# Side-chain choices in a minibinder for an ArnR1-like domain

The target was an ArnR1-like winged helix-turn-helix domain-containing protein from Sulfuracidifex, and the binder was a 79-residue helical miniprotein.

Target sequence: MEIILAMSSGQETRASIIKTLRINSMIFEKYINSLEKKGIVKQKGDSYFELTEKGKNIAIKIKKLYEISQSINFIEEEVRRYLEMTDSEELKGSNRTA

Starting binder sequence: SRQEKHDQYFMKFVAALLMVVEAEEDEVREVLGMFGDFDDDYIEDFVKFKRMFDNGEDDTDEFVELFKRLFIKFREVLQ

Computed backbone of the complex, before any changes:
Amino acid sequence: MEIILAMSSGQETRASIIKTLRINSMIFEKYINSLEKKGIVKQKGDSYFELTEKGKNIAIKIKKLYEISQSINFIEEEVRRYLEMTDSEELKGSNRTA
Amino acid sequence: SRQEKHDQYFMKFVAALLMVVEAEEDEVREVLGMFGDFDDDYIEDFVKFKRMFDNGEDDTDEFVELFKRLFIKFREVLQ
């Protein structure tokens, strides 16, 4: 899950975020520093980050986008299953004509 | 899993978006270049999406359809 979405329920560690995003620590530092500059996150303690009020509002928008993305994934799975069934029926018809 | 792969694509798309939030529009090409090889038409659409996101224009059918097109193409480029 995205850092912003995970932080909405609490704090995230530096290591957990890097592992989730599959990025190196240098890219992480640039990313998180940019978010801090923009007032989206704030550092709390040595290793923990927390969403600001601005960040919480952005996270709401990101959660809506996630839901839309899940509907795409669901529709694509329905289409894939249909095509697999159609391909199977074509194979049966081909065998009969052969 | 397929859900894990989907979540990874979504997280990368949002990472790109958040890197350009409230940034200059000419930075979008550089940021997208970190993720993949996107054509000029895609970059222009992503700039429009970023502008709508920055301006709070995120409750329209246009915004939703633009997101869908951008996300589907994003996954194709990163595959």
């Amino acid at each position: 899950m995205e850092i912003i979405l995970a932080m909405s329920s609490g704090q995230e560690t530096r290591a957990s975020i890097i592992k989730t995003l599959r990025i190196n620590s240098m890219i992480f530092e640039k990313y998180i520093n940019s978010l801090e500059k923009k007032g989206i996150v704030k550092q709390k303690g040595d290793s923990y980050f927390e969403l600001t009020e601005k960040g919480k509002n952005i996270a709401i928008k990101i959660k809506k986008l996630y839901e839309i993305s899940q509907s795409i994934n669901f529709i694509e799975e329905e289409v894939r299953r249909y095509l697999e069934m159609t391909d199977s029926e074509e194979l049966k018809g081909s065998n009969r004509t052969a | 899993s397929r859900q894990e792969k989907h979540d990874q694509y979504f997280m990368k798309f949002v990472a790109a978006l958040l890197m350009v939030v409230e940034a200059e529009e000419d930075e979008v090409r550089e940021v997208l270049g970190m993720f993949g090889d996107f054509d000029d038409d895609y970059i222009e659409d992503f700039v429009k999406f970023k502008r709508m996101f920055d301006n709070g224009e995120d409750d329209t059918d246009e915004f939703v359809e633009l997101f869908k097109r951008l996300f589907i193409k994003f996954r194709e480029v990163l595959q």

The site combined the target's N-terminal region, out to K38, with a helical stretch from K54 to R80. Binder helices 1 and 4 supplied most of the starting contacts, helped by helix 3 and loops. All structures and binding effects here are model predictions, so experiments might tell a different story.

Each trial applied a mutation to the incumbent, the best design up to that point, and was judged against it.

## Helix 1 and the adjoining loop

Trial 1 made K12→M in binder helix 1, where the lysine had no consistent contact with the target. The variant ranked better and became the incumbent. M12 rested against target L21, although binder R2 and F49 lost their packing with target E77 and L65, respectively. A flexible, uncharged side chain probably suited the leucine surface better than lysine did.

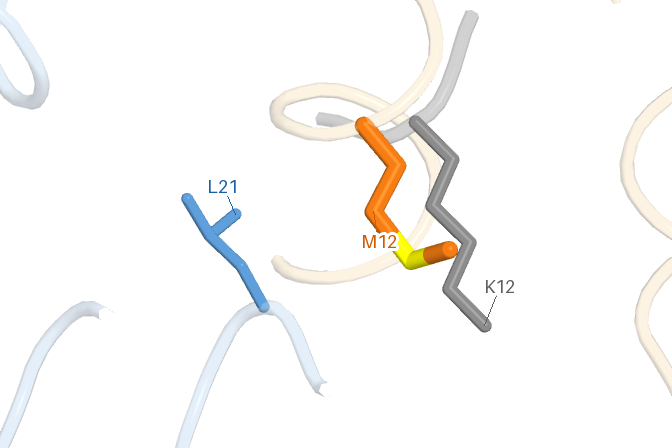
K12→M is shown beside target L21, with the old side chain in gray, the new one in orange and target residues in blue. In every panel, a dashed line is a polar contact in that particular model; the description keeps to bonds found in a majority of the models.

Trial 2 introduced A15→G, removing a methyl group that lay against target Y31. The mutation was computed to be strongly unfavorable. G15 only grazed target M1, and binder L18 and F53 parted from target L35 and I62, respectively. Glycine likely cost both a small hydrophobic contact and some helix stability.

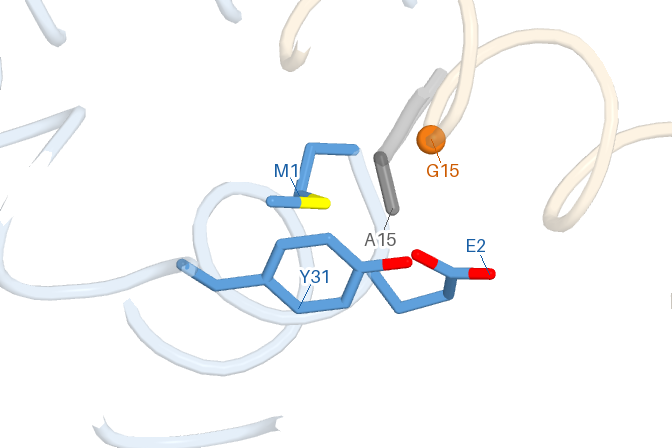
A15→G is shown with target M1, E2 and Y31.

In trial 3, H6→W replaced a helix 1 histidine that hydrogen-bonded to target S69 and Q70 and also leaned on them and N73. The variant ranked far worse. The model could not place it reliably on the target. The bulky indole may have been unable to reproduce histidine's fit among these polar residues.

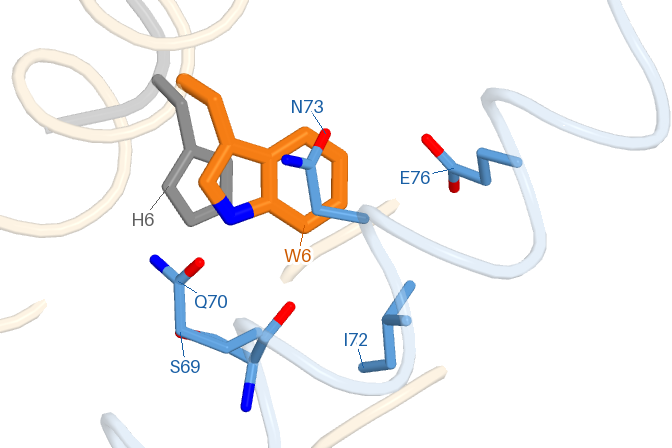
H6→W is shown with target S69, Q70, I72, N73 and E76.

Trial 4 tested V21→I in the loop after helix 1, where the valine formed a backbone hydrogen bond with target K38. The result was far inferior by the score. I21 made no lasting target contact, and binder L18 also lost its backbone bond to K38. Since isoleucine has the same backbone groups as valine, the extra carbon presumably acted indirectly, by shifting the loop or the binding pose.

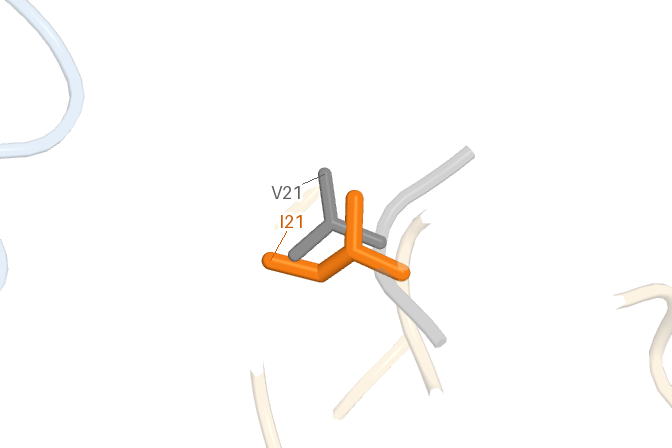
V21→I is shown with the old binder laid onto the new pose and no target residue near enough to draw.

## The hydrophobic center

Trial 5 made F53→I in binder helix 3, whose phenyl ring sat against target K61 and I62. This ranked much worse. I53 had no persistent partner on the target, and binder L18 and M19 lost their packing with target L35 and Y31, respectively. The shorter, branched side chain was still hydrophobic, so the likely deficit was the ring's reach and shape.

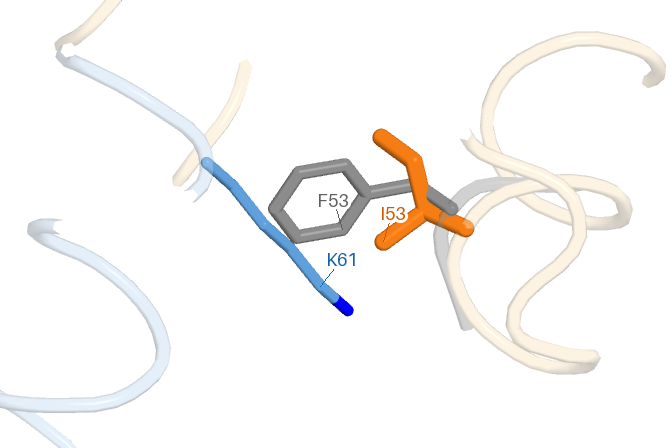
F53→I is shown near target K61, with the old binder superimposed on the new pose.

Trial 6 brought F10→H to a helix 1 position nestled among target I62, L65, Y66 and S69. The mutation was computed to be highly unfavorable, and no dependable binding pose emerged. Histidine kept a ring, but a smaller, polar one that was probably a poor match for this largely nonpolar surface.

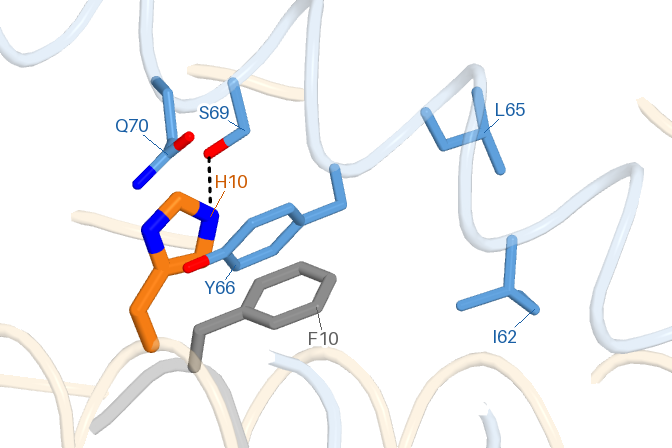
F10→H is shown among target I62, L65, Y66, S69 and Q70.

Trial 7 changed the next residue, M11→T. In the incumbent, this methionine touched target I3 and L21. The variant was superior by the score and became the new incumbent, carrying M12 forward with T11. The threonine lay against target E2 and I3, while binder F10 and V14 both gained contact with E2. A shorter side chain may have let the target's N-terminus settle closer to helix 1.

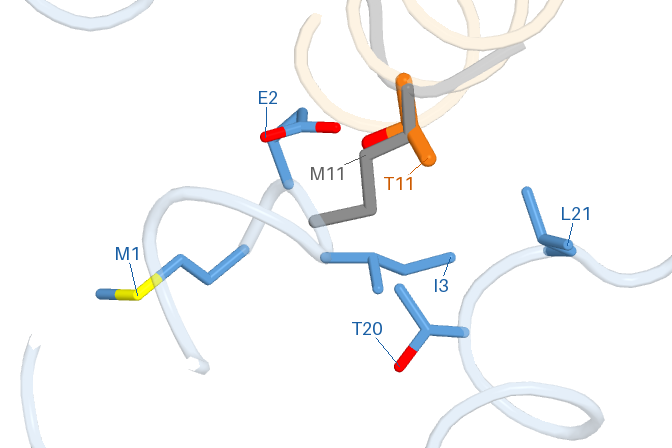
M11→T is shown with target M1, E2, I3, T20 and L21.

In trial 8, V14→D altered a helix 1 valine that contacted target E2 and I62. The design ranked far worse, and its position on the target was left uncertain. A carboxylate here would plausibly pay twice, by shedding water next to an isoleucine and by approaching a negatively charged glutamate.

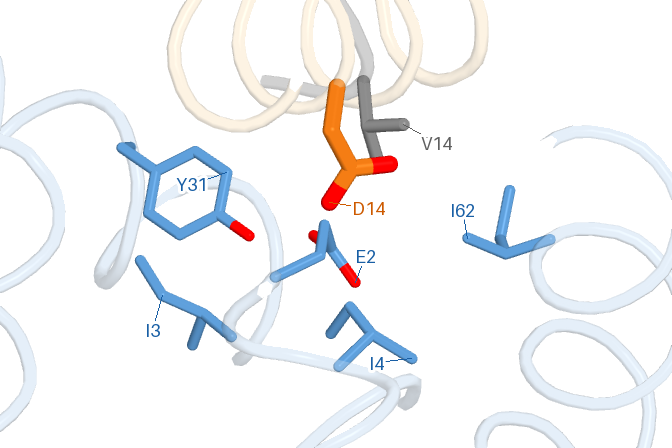
V14→D is shown with target E2, I3, I4, Y31 and I62, the variant being laid onto the earlier design's pose.

## Helix 2

Trial 9 tested F35→E in binder helix 2, at a residue with no regular target contact. The variant was much inferior by the score. E35 likewise stayed clear of the target, but contacts shifted elsewhere: binder F53 gained a backbone hydrogen bond with target K61, while binder Q8, F10 and T11 lost packing with target R22, E2 and I3, respectively. Direct contacts did not explain the result. The phenylalanine may have supported the binder's own fold.

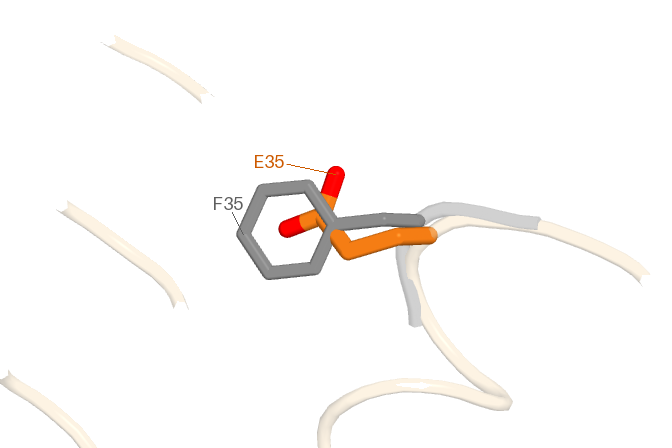
F35→E is shown with the old binder placed on the new pose and no target residue close enough to appear.

## The patch around target Y31

Trial 10 returned to the binder alanine facing target Y31, with A15→V. The mutation was computed to be very unfavorable. V15 kept the Y31 contact and reached target L21 as well, but binder T11 and V14 lost touch with target E2, and the salt bridge from binder D58 to target K61 disappeared. The added bulk probably nudged the helix out of position, at a cost that the new contact could not repay.

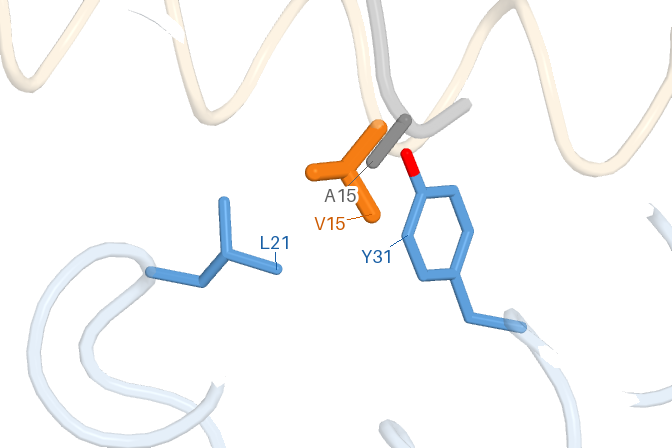
A15→V is shown beside target L21 and Y31.

Trial 11 made M19→R at the end of helix 1. The methionine lay along target K30 and Y31 and formed a backbone hydrogen bond with target K38. The variant ranked much worse. R19 kept none of these interactions and put its positive charge near K38. Repulsion and the loss of nonpolar packing probably both contributed.

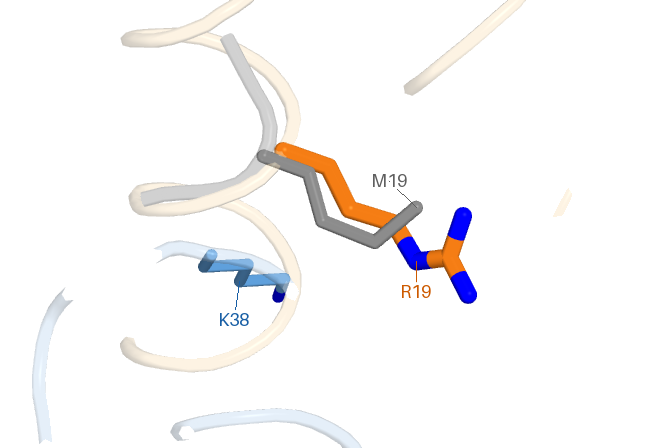
M19→R is shown near target K38, with the old binder overlaid on the new pose.

## Polar contacts along the target's long helical stretch

Trial 12 introduced D58→A in the binder loop before helix 4, where the aspartate rested against target K61 and formed a salt bridge with it. The result was far inferior by the score. A58 merely brushed target K64, and distant contacts of binder Q8, F10 and T11 were also lost. The charge pair had likely helped to hold the binder in register.

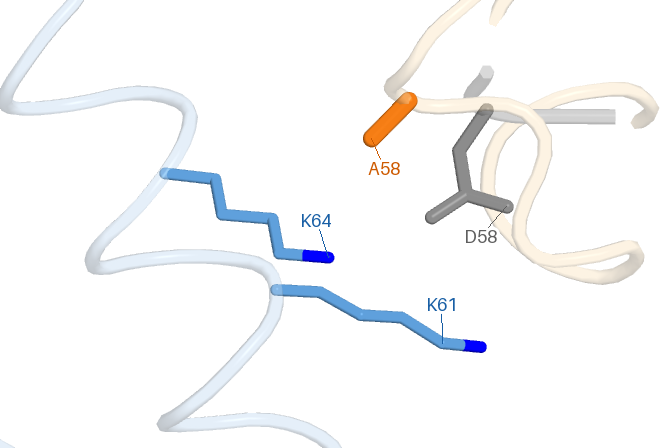
D58→A is shown with target K61 and K64.

In trial 13, H6→N revisited the binder histidine that hydrogen-bonded to target S69 and Q70 and lay against S69 and N73. This mutation was computed to be strongly unfavorable. N6 bonded to the backbone of S69 and still touched N73, but the Q70 bond was gone, as was that between binder Q3 and target Y66. Together with the tryptophan result, this suggested that the site favored histidine's particular size and placement of polar atoms.

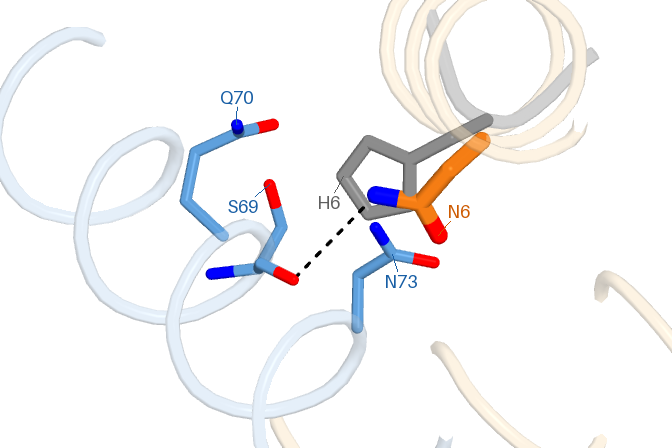
H6→N is shown with target S69, Q70 and N73.

## Helix 1 opposite target L21 and Y31

Trial 14 tested A15→L, again at the binder alanine that met target Y31. The variant ranked far worse. Like valine, leucine contacted both L21 and Y31 on the target, while binder F10 and T11 lost target E2. Leucine forms helices readily, so crowding was a likelier cause than helix instability. With glycine also disfavored, the position appeared to suit a methyl group and little more.

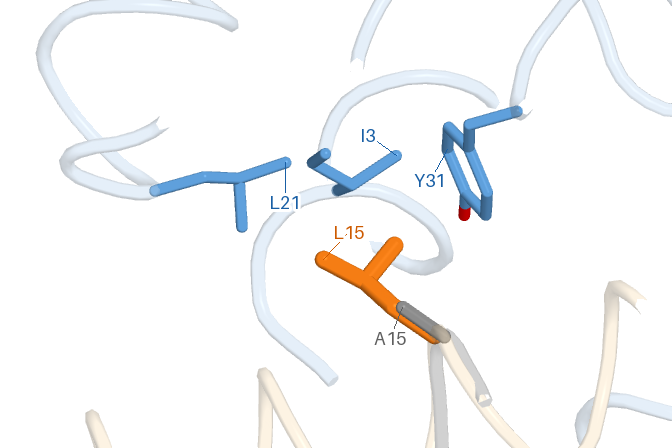
A15→L is shown with target I3, L21 and Y31.

## Helix 4

Trial 15 made F71→N, replacing a binder helix 4 ring that lay over target S69. The design was much inferior by the score, and the model found no trustworthy arrangement for the complex. Although serine is polar, the phenylalanine probably contributed broad surface coverage, and perhaps internal support, that a small amide could not supply.

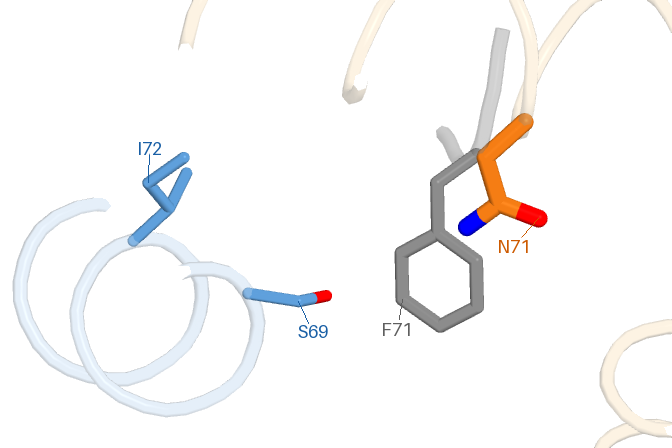
F71→N is shown beside target S69 and I72.

Trial 16 applied I72→K to the binder, whose isoleucine touched the target's own I72. The mutation was computed to be highly unfavorable. The lysine still reached that residue, but binder Q3, T11 and V14 lost their respective contacts with target Y66, I3 and E2. Lysine may have been a poorer partner for isoleucine, though the local contact did not explain those distant losses.

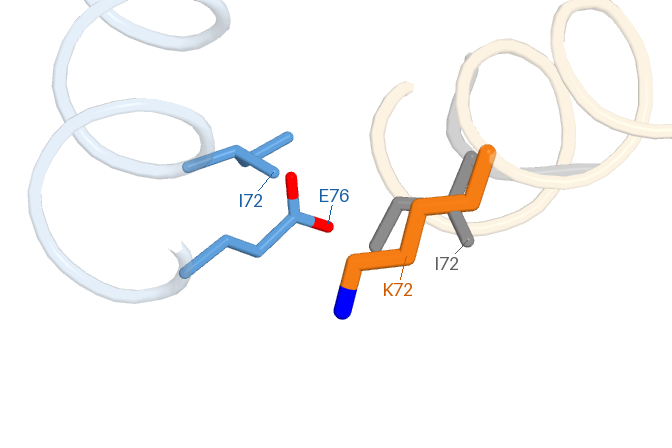
Binder I72→K is shown with target I72 and E76.

## What the target wants from a binder

The best design overall came from trial 7 and carried M11→T/K12→M. It ranked far better than the start, and its interface was predicted with confidence. The M12 contact with target L21 seen in trial 1 was not among its steady contacts, so the lasting role of that methionine remained uncertain.

Final binder sequence: SRQEKHDQYFTMFVAALLMVVEAEEDEVREVLGMFGDFDDDYIEDFVKFKRMFDNGEDDTDEFVELFKRLFIKFREVLQ

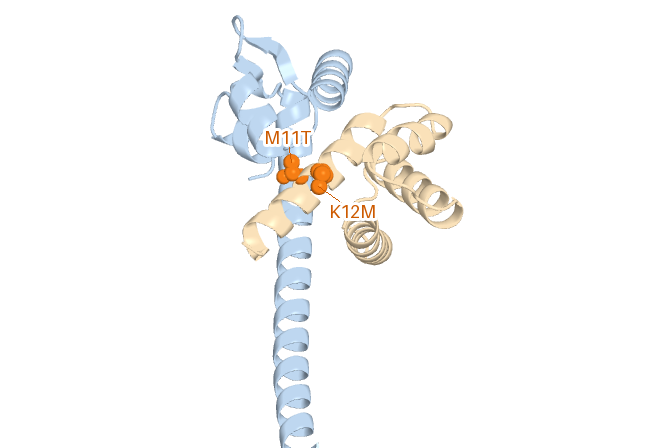
The whole final complex is shown with the target in pale blue, the binder in pale orange and the side chains that differ from the start as orange spheres.

The predictions favored a hydrophobic face against the target surface from K61 to I72. This meant phenylalanine at binder positions 10, 53 and 71, with nonpolar V14 and I72 alongside. Binder F63, V64 and F67 extended that face over target L65 and I68, but were not tested.

Toward the target's N-terminal region, the predictions favored a close fit: a compact threonine at binder position 11, methionine over lysine at 12, alanine at 15 against target Y31, methionine at 19, and valine at 21 with its backbone bond to target K38. The favored polar anchors were binder H6, bonded to target S69 and Q70, and binder D58, paired with target K61.

The predictions argued against polar or charged replacements in the hydrophobic face, positive charge beside target K38, and either trimming or enlarging binder A15. They also disfavored replacing binder F35 with an acidic residue, even though it lay outside the interface.